The target is the UPF0235 protein KDB31_10990 from Acidimicrobiales.

Target sequence: MSEAVWAQQTDRGWVLRIRVQPSAGRSKVVGEHGGALKVRVAAPANEGKANAELVRFLAKTLGVSRGSVELVSGERSRDKAVAVQCDADAIQGLASDLRGR

Starting nanobody, numbered sequentially along the chain: QVQLVESGGGLVQAGGSLRLSCAASGSTFSSYNMGWYRQAPGKERELVAAIMKIGGITYYADSVKGRFTISRDNAKNTVYLQMNSLKPEDTAVYYCAARRSSTSEDYWGQGTQVTVSS

Modelled complex:
């Protein structure tokens, strides 16, 4: 059972609700906000560069290949839906880390 | 390039069902994320359902969850939208879209009208 409001389990993977924060520093998961996972992205807020960096970063964070992560919606929005093919353990581990901080 | 042709729209009574089809021509159909969008008069186009190239992960807008089902048939290069329990507020032009990656432009079909009468 997932306790993370930002992650919806599907038959074949997960859809994550992401709120993107532009940053000059490193990309980082910064917390949960408004039912979304808040992610700092080291790229301009617009254009394909920010979307590409978000995909790269989420793949690394969840321990999956970049090909396992795809943007579903929100290409030009800070509020994004992202599809991920990963184990529930990866989602649950990230959620537990955020809460145990 | 990919070309998309929608079909299956029409007039239906509330509570009824329709199945939309989107035939894709061109190579590498399996390389695309596929989606159905709709646009009602005076409203912005909205994503209704998507079927992703990764694992076949599906996404549905809250307004259609449990009523609509997206699927794909790779042998026919076709994506479907099964629409059940239709409501008058589902009335719109429905568009099929394809995108190769998160940074790519969408390819769009011409649209098919769905009208749900009460």
């Amino acid at each position: 059972m997932s306790e993370a409001v930002w992650a919806q389990q599907t038959d074949r993977g997960w859809v994550l609700r992401i709120r993107v924060q532009p940053s000059a520093g490193r990309s980082k998961v910064v917390g949960e906000h408004g039912g979304a996972l808040k992610v700092r992205v080291a790229a301009p807020a617009n254009e394909g560069k920010a979307n590409a960096e978000l995909v790269r970063f989420l793949a690394k964070t969840l321990g999956v290949s970049r090909g396992s992560v795809e943007l579903v919606s929100g290409e030009r929005s800070r509020d994004k839906a992202v599809a991920v093919q990963c184990d529930a353990d990866a989602i649950q581990g990230l959620a537990s880390d955020l809460r145990g901080r | 390039q990919v070309q998309l042709v929608e079909s299956g729209g029409g007039l239906v009574q509330a509570g009824g069902s329709l199945r939309l089809s989107c035939a894709a021509s061109g190579s590498t159909f399996s390389s695309y994320n596929m989606g159905w969008y709709r646009q009602a008069p005076g409203k912005e186009r909205e994503l209704v359902a998507a079927i992703m190239k990764i694992g076949g992960i599906t996404y549905y807008a809250d307004s259609v969850k449990g009523r609509f089902t997206i699927s794909r048939d790779n042998a026919k290069n076709t994506v479907y939208l099964q629409m059940n329990s239709l409501k008058p507020e589902d009335t719109a032009v429905y568009y099929c879209a394809a995108r190769r990656s998160s940074t790519s432009e969408d390819y769009w079909g011409q649209g098919t009208q769905v009208t749900v009468s009460s």

All structures and binding changes here come from a model's predictions, not from measurements.

## Candidate 1: I57W

Problem: Is I57W, in the binder's CDR2, likely to make it stickier toward the target?

Solution: No, likely far less sticky. I57 nestles against target R12, G13, A83, V84 and Q85, whereas the tryptophan variant cannot be placed reliably. The large ring probably overfills this site. The starting design remains the incumbent, the best so far.

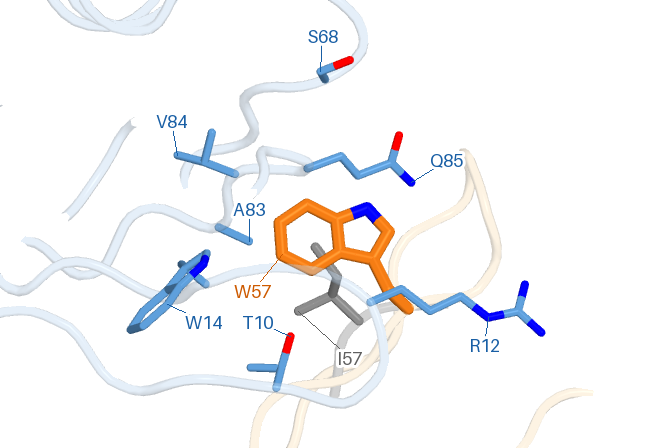
I57W near target R12, A83, V84 and Q85, with the old side chain gray, the new one orange and target residues blue. Here and below, any dashes link polar atoms that lie close in one sampled model; some don't hold up in repeat predictions, and the text doesn't count them.

## Candidate 2: G55N

Problem: What is the predicted effect of G55N, in CDR2, on binding?

Solution: Positive. Glycine only grazes target loop residues R12 and Q85. Asparagine rests against Q85 and hydrogen-bonds with R12 through both residues' backbones, which plausibly fastens the two loops together. Binder S102 also gains a backbone hydrogen bond to target E70. G55N joins the incumbent.

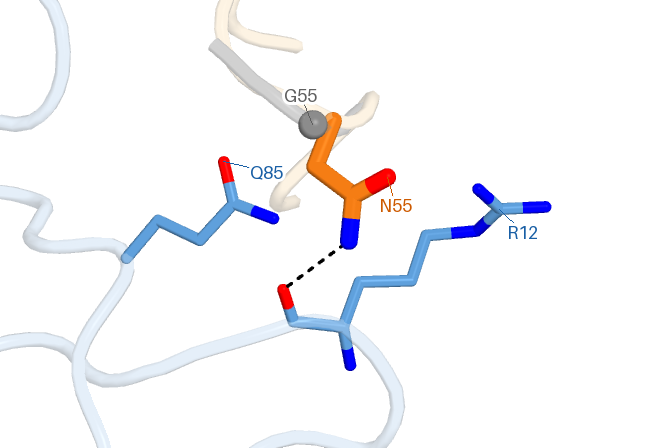
G55N beside target R12 and Q85.

## Candidate 3: M52W/N55A

Problem: Does M52W/N55A, both in CDR2, improve predicted affinity?

Solution: No, predicted affinity drops sharply. In the incumbent, M52 lies against target V72 and N55 holds target R12; the variant has no dependable placement. Tryptophan may crowd the strand and alanine lacks asparagine's amide, but their effects cannot be separated. Neither is kept.

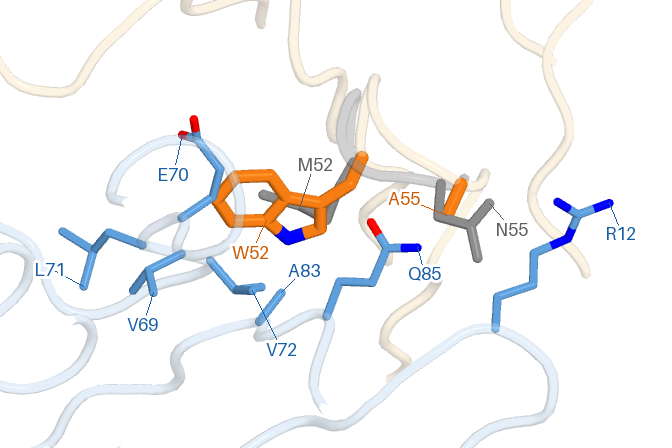
M52W/N55A overlaid on the incumbent's pose, near target R12, V72 and Q85.

## Candidate 4: S102Y/D106Y

Problem: Is S102Y/D106Y, in CDR3, predicted to be a gain-of-affinity pair?

Solution: Yes, modelled affinity improves greatly. S102 hydrogen-bonds to target E70 and L71. Y102 keeps the backbone bond to E70 and the contact with L71, and reaches target helix residues N51 and V55. D106 sits near the like-charged target E75, while neutral Y106 just brushes target V72. Added burial and relieved repulsion may both contribute. Both mutations enter the incumbent.

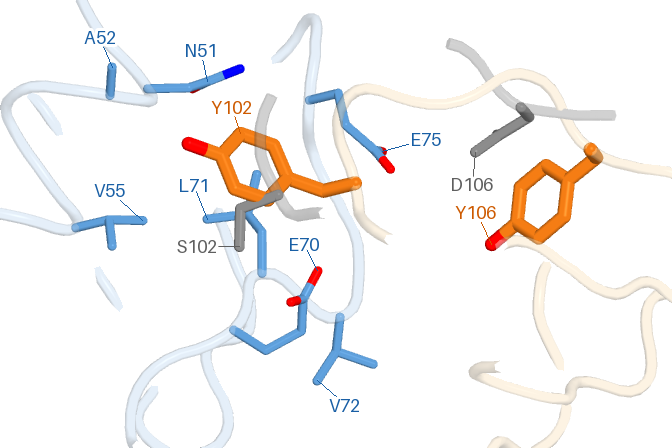
S102Y/D106Y with target N51, V55, E70, L71, V72 and E75.

## Candidate 5: M52S/I54F

Problem: Is any binding benefit expected from M52S/I54F, in CDR2?

Solution: None; it is a large predicted liability. M52 covers target E70 and V72, and I54 meets target V69 and A83. The model finds no convincing complex for the variant. Serine could leave a gap, or phenylalanine could be too bulky against these strands. The incumbent stands.

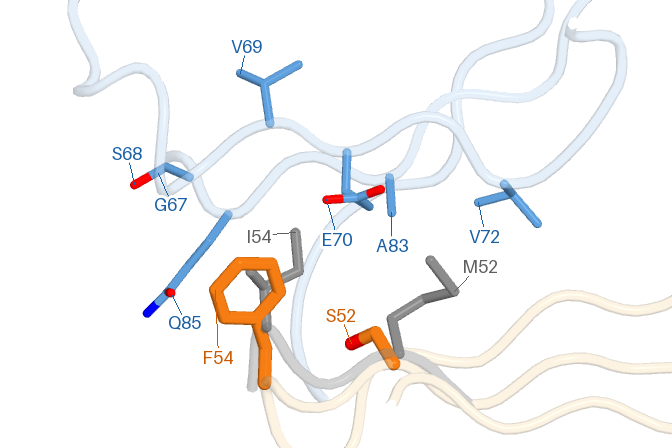
M52S/I54F overlaid on the incumbent's pose, near target V69, E70, V72 and A83.

## Candidate 6: S101A

Problem: Is the CDR3 variant S101A worth pursuing for binding?

Solution: No, it is predicted to bind far worse. Alanine sits closer against target E70 than serine does, and binder R99 and Y106 gain hydrogen bonds. However, binder Y102 loses target N51 and V55, and binder I57 loses target Q85. Serine may support the loop shape that positions Y102. It stays.

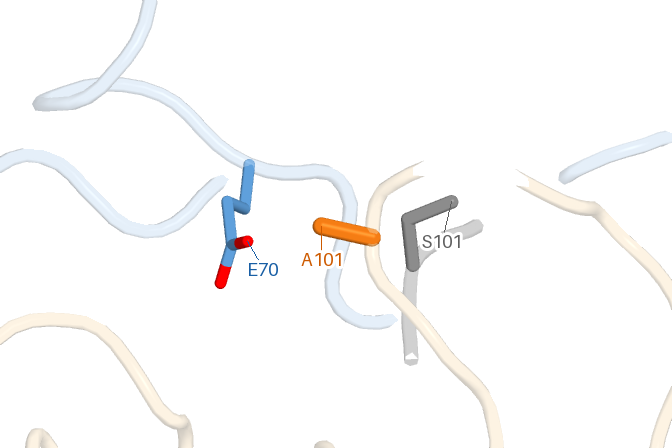
S101A beside target E70.

## Candidate 7: N33H

Problem: Is N33H, in CDR1, likely to make the binder stickier?

Solution: No, likely less sticky. Histidine presses on target E70, which asparagine only skims here. Despite some new contacts elsewhere, binder N55 loses its hydrogen bonds with target R12, and binder I54 leaves target A83. The larger ring may nudge CDR2 out of position. N33 is retained.

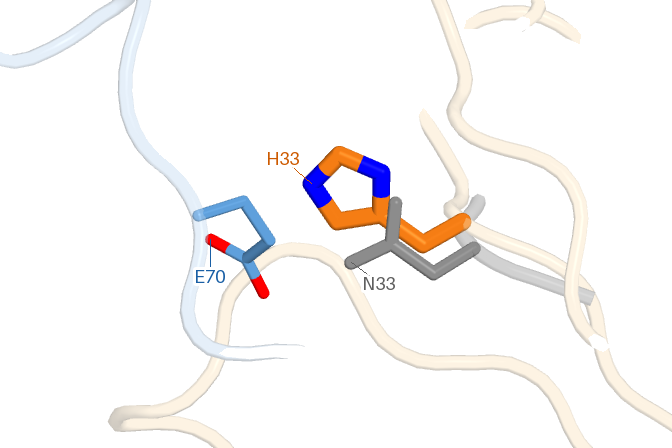
N33H beside target E70.

## Candidate 8: N55G/Y106K

Problem: What is the predicted effect of N55G/Y106K, in CDR2 and CDR3?

Solution: Negative. Glycine gives up the hydrogen bonds with target R12, and binder I57 also loses R12. K106 makes only glancing contact with target E75, despite their opposite charges. Candidate 2 suggests that removing asparagine is costly, but lysine's share is unknown. The incumbent is unchanged.

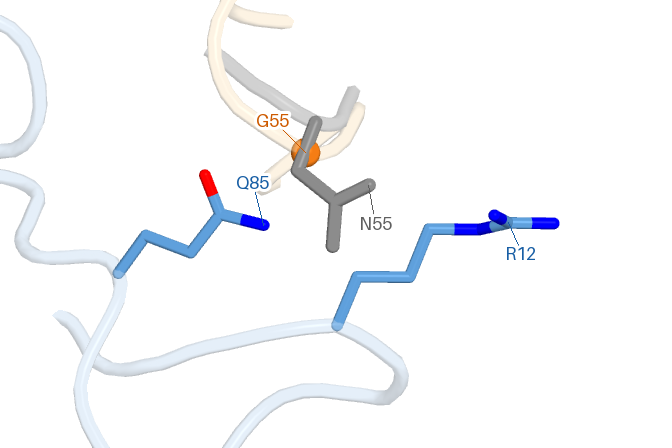
N55G beside target R12 and Q85.

## Candidate 9: I54V/R100P

Problem: Does I54V/R100P, in CDR2 and CDR3, improve predicted affinity?

Solution: Yes, predicted affinity improves. The shorter V54 trades target V69 and A83 for S68. Binder M52 now reaches A83, and binder N33 and Y102 settle against target E70, though a few other contacts lapse. Neither R100 nor P100 steadily touches the target; proline might stiffen CDR3. The credit cannot be divided, and both mutations are carried forward.

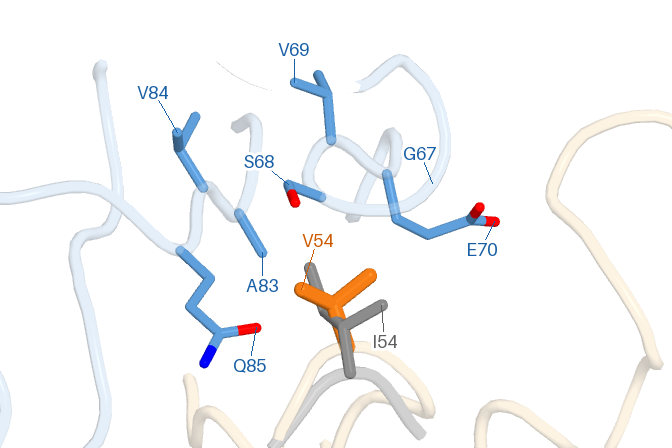
I54V with target S68, V69 and A83.

## Candidate 10: I57T/R99Y

Problem: Is I57T/R99Y, in CDR2 and CDR3, predicted to be a gain-of-affinity pair?

Solution: No, it greatly reduces modelled affinity. I57 fits against target R12, G13, A83 and V84, and R99 forms a salt bridge with target E75. The variant's placement is uncertain. Threonine offers less hydrophobic surface and tyrosine lacks the positive charge, so either could be responsible. Both are discarded.

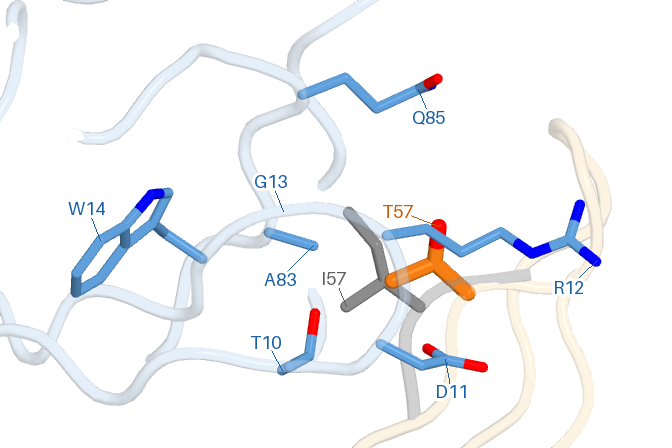
I57T near target R12, G13 and A83.

## Candidate 11: N33R/V54I

Problem: Is any binding benefit expected from N33R/V54I, in CDR1 and CDR2?

Solution: None; it is a major predicted liability. R33 abandons asparagine's hydrogen bond to target E70 for the backbone of target V72. I54 touches more of the target than valine does, but binder Y102 loses its backbone bond to E70. Earlier incumbents tolerate I54, so arginine is the likelier cause, though it is not tested alone. Neither is adopted.

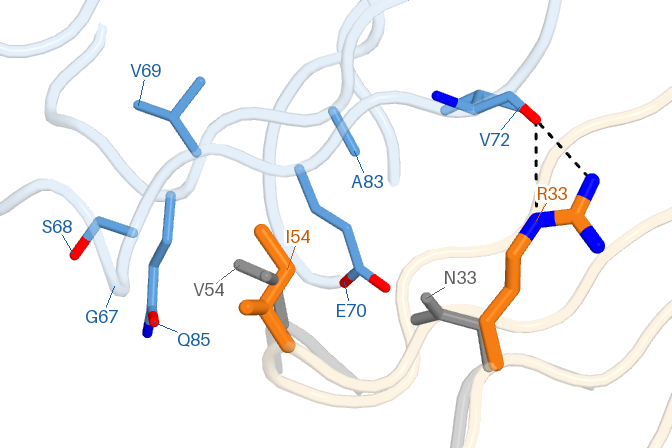
N33R/V54I with target S68, V69, E70, V72 and A83.

## Candidate 12: N33K

Problem: Is the CDR1 variant N33K worth pursuing for binding?

Solution: No, it is expected to bind far worse. N33 touches and hydrogen-bonds to target E70, while the lysine variant yields no trustworthy complex. Together with the histidine and arginine results, this suggests that compact size matters more here than a complementary charge. N33 stays.

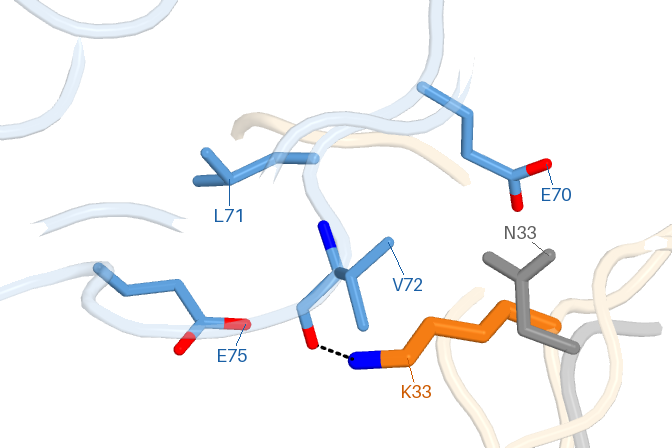
N33K near target E70, L71, V72 and E75.

## Candidate 13: S101W/Y102K

Problem: Is S101W/Y102K, in CDR3, likely to make the binder stickier?

Solution: No, likely much less sticky. S101 grazes target E70, and Y102 spans target N51, V55, E70 and L71. The variant cannot be positioned with confidence. Lysine is probably a poor substitute for a ring on this partly hydrophobic patch, and tryptophan may distort the loop. The incumbent holds.

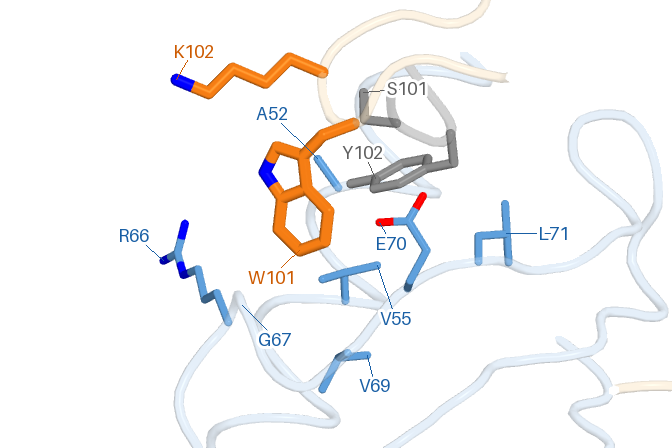
S101W/Y102K overlaid on the incumbent's pose, near target V55, E70 and L71.

## Candidate 14: S101A/Y102K

Problem: What is the predicted effect of S101A/Y102K, in CDR3?

Solution: Strongly negative. The Y102 ring that bridges the target's helix and strand is again removed, and no reliable complex emerges even with a small residue at binder position 101. Because S101A alone is damaging in candidate 6, this still does not isolate lysine's effect. Neither mutation is kept.

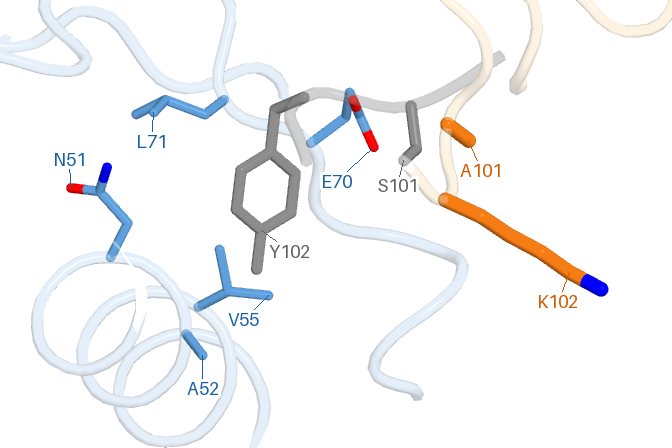
S101A/Y102K overlaid on the incumbent's pose, near target N51, V55, E70 and L71.

## Candidate 15: V54N/S101H

Problem: Does V54N/S101H, in CDR2 and CDR3, improve predicted affinity?

Solution: No, predicted affinity drops. N54 loses valine's contact with target S68 and finds no steady partner. H101 leans on target E70 more than serine does, but binder N33 loosens from E70 and binder N55 loses a bond to target R12. Either mutation may unsettle its neighbors. The incumbent remains.

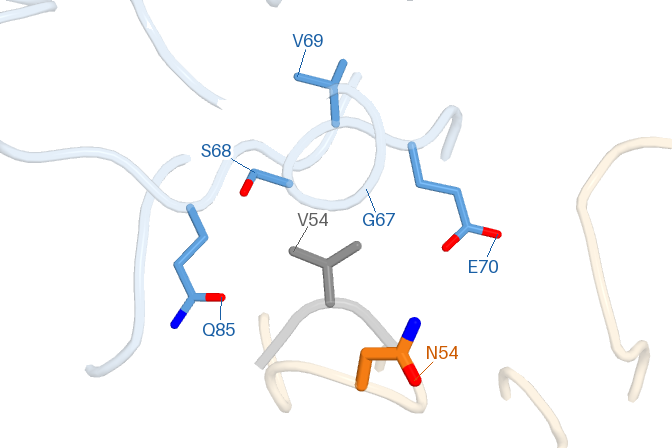
V54N near target S68, V69 and E70.

## Candidate 16: I57L

Problem: Is I57L, in CDR2, predicted to be a gain-of-affinity substitution?

Solution: No, it sharply reduces computed affinity. Leucine keeps target R12, G13 and A83 but loses V84. Binder V54 leaves target S68, and binder N55 rearranges its contacts. These modest shifts do not fully explain so large a drop, though isoleucine's particular branching may matter. I57 is retained.

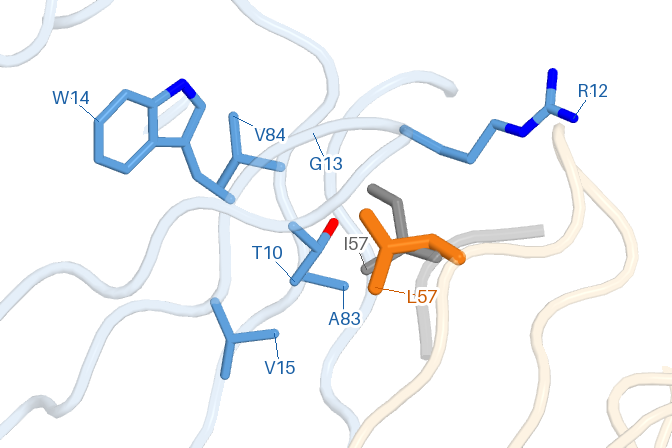
I57L with target R12, G13, A83 and V84.

## Candidate 17: R99G/Y106F

Problem: Is any binding benefit expected from R99G/Y106F, in CDR3?

Solution: None; it is a severe predicted liability. Glycine cannot make R99's salt bridge with target E75, and the model no longer settles on a complex. Y106 only brushes target V72 and E75, so losing arginine seems the likelier cause, although the two changes are not separated. Both are dropped.

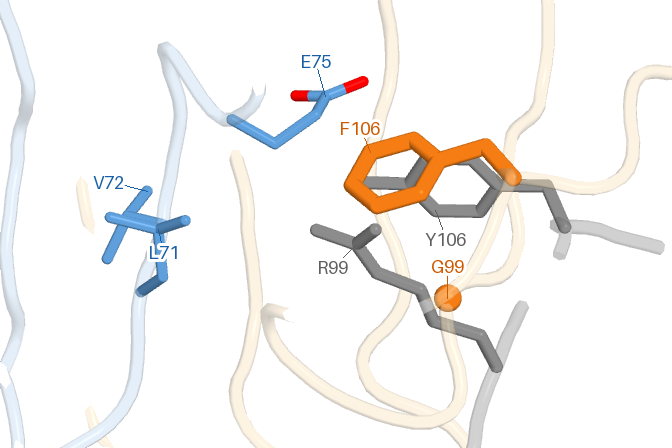
R99G/Y106F near target L71, V72 and E75.

## Candidate 18: Y59D

Problem: Is the CDR2 variant Y59D worth pursuing for binding?

Solution: No, it is predicted to bind far worse. Y59 covers target strand residues V72 and A81, whereas the aspartate variant has no credible placement. A short, charged side chain probably suits this nonpolar surface poorly. Y59 stays.

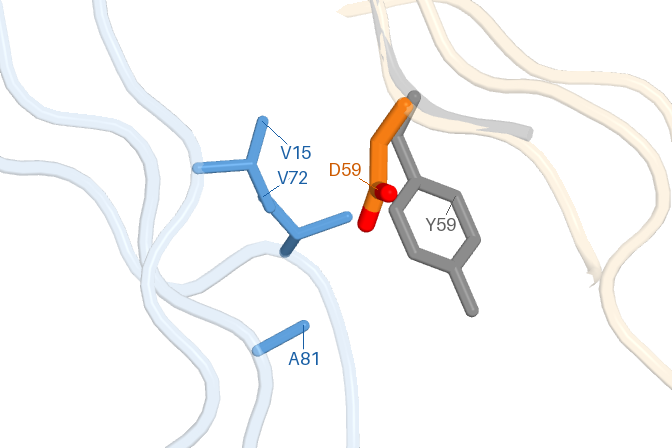
Y59D overlaid on the incumbent's pose, near target V15, V72 and A81.

## What the target wants

The best design is candidate 9, carrying I54V/G55N/R100P/S102Y/D106Y. It is predicted to bind far better than the starting nanobody, with a confidently modelled interface.

Final sequence: QVQLVESGGGLVQAGGSLRLSCAASGSTFSSYNMGWYRQAPGKERELVAAIMKVNGITYYADSVKGRFTISRDNAKNTVYLQMNSLKPEDTAVYYCAARPSYTSEYYWGQGTQVTVSS

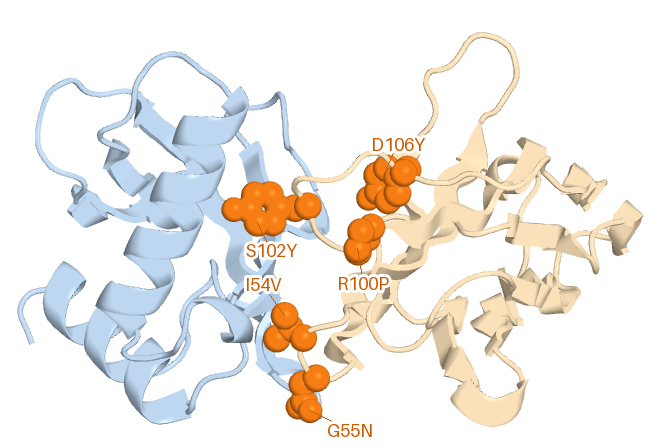
The final complex, with the target pale blue, the binder pale orange and the side chains that differ from the start as orange spheres.

In the binder's CDR2, the predictions favor well-fitted nonpolar side chains: M52 and Y59 over target V72, a compact V54 against target S68, and isoleucine specifically at position 57, against target R12, G13, A83 and V84. Binder N55 secures the target's R12 loop with hydrogen bonds.

Around target E70, they favor the binder's small polar N33 and S101, with aromatic Y102 reaching across to target N51, V55 and L71. Near target E75, they favor a positive R99 and a neutral residue at binder position 106, although the evidence for both comes from paired mutations. Binder framework residue D62 adds a salt bridge to target R17, which no candidate tests.

The predictions argue against larger residues at binder position 33, even positively charged ones, against tryptophan or leucine at 57, against aspartate at 59, and against alanine at 101. A closer contact with target E70 appears to be a poor trade when it displaces binder N55 or Y102.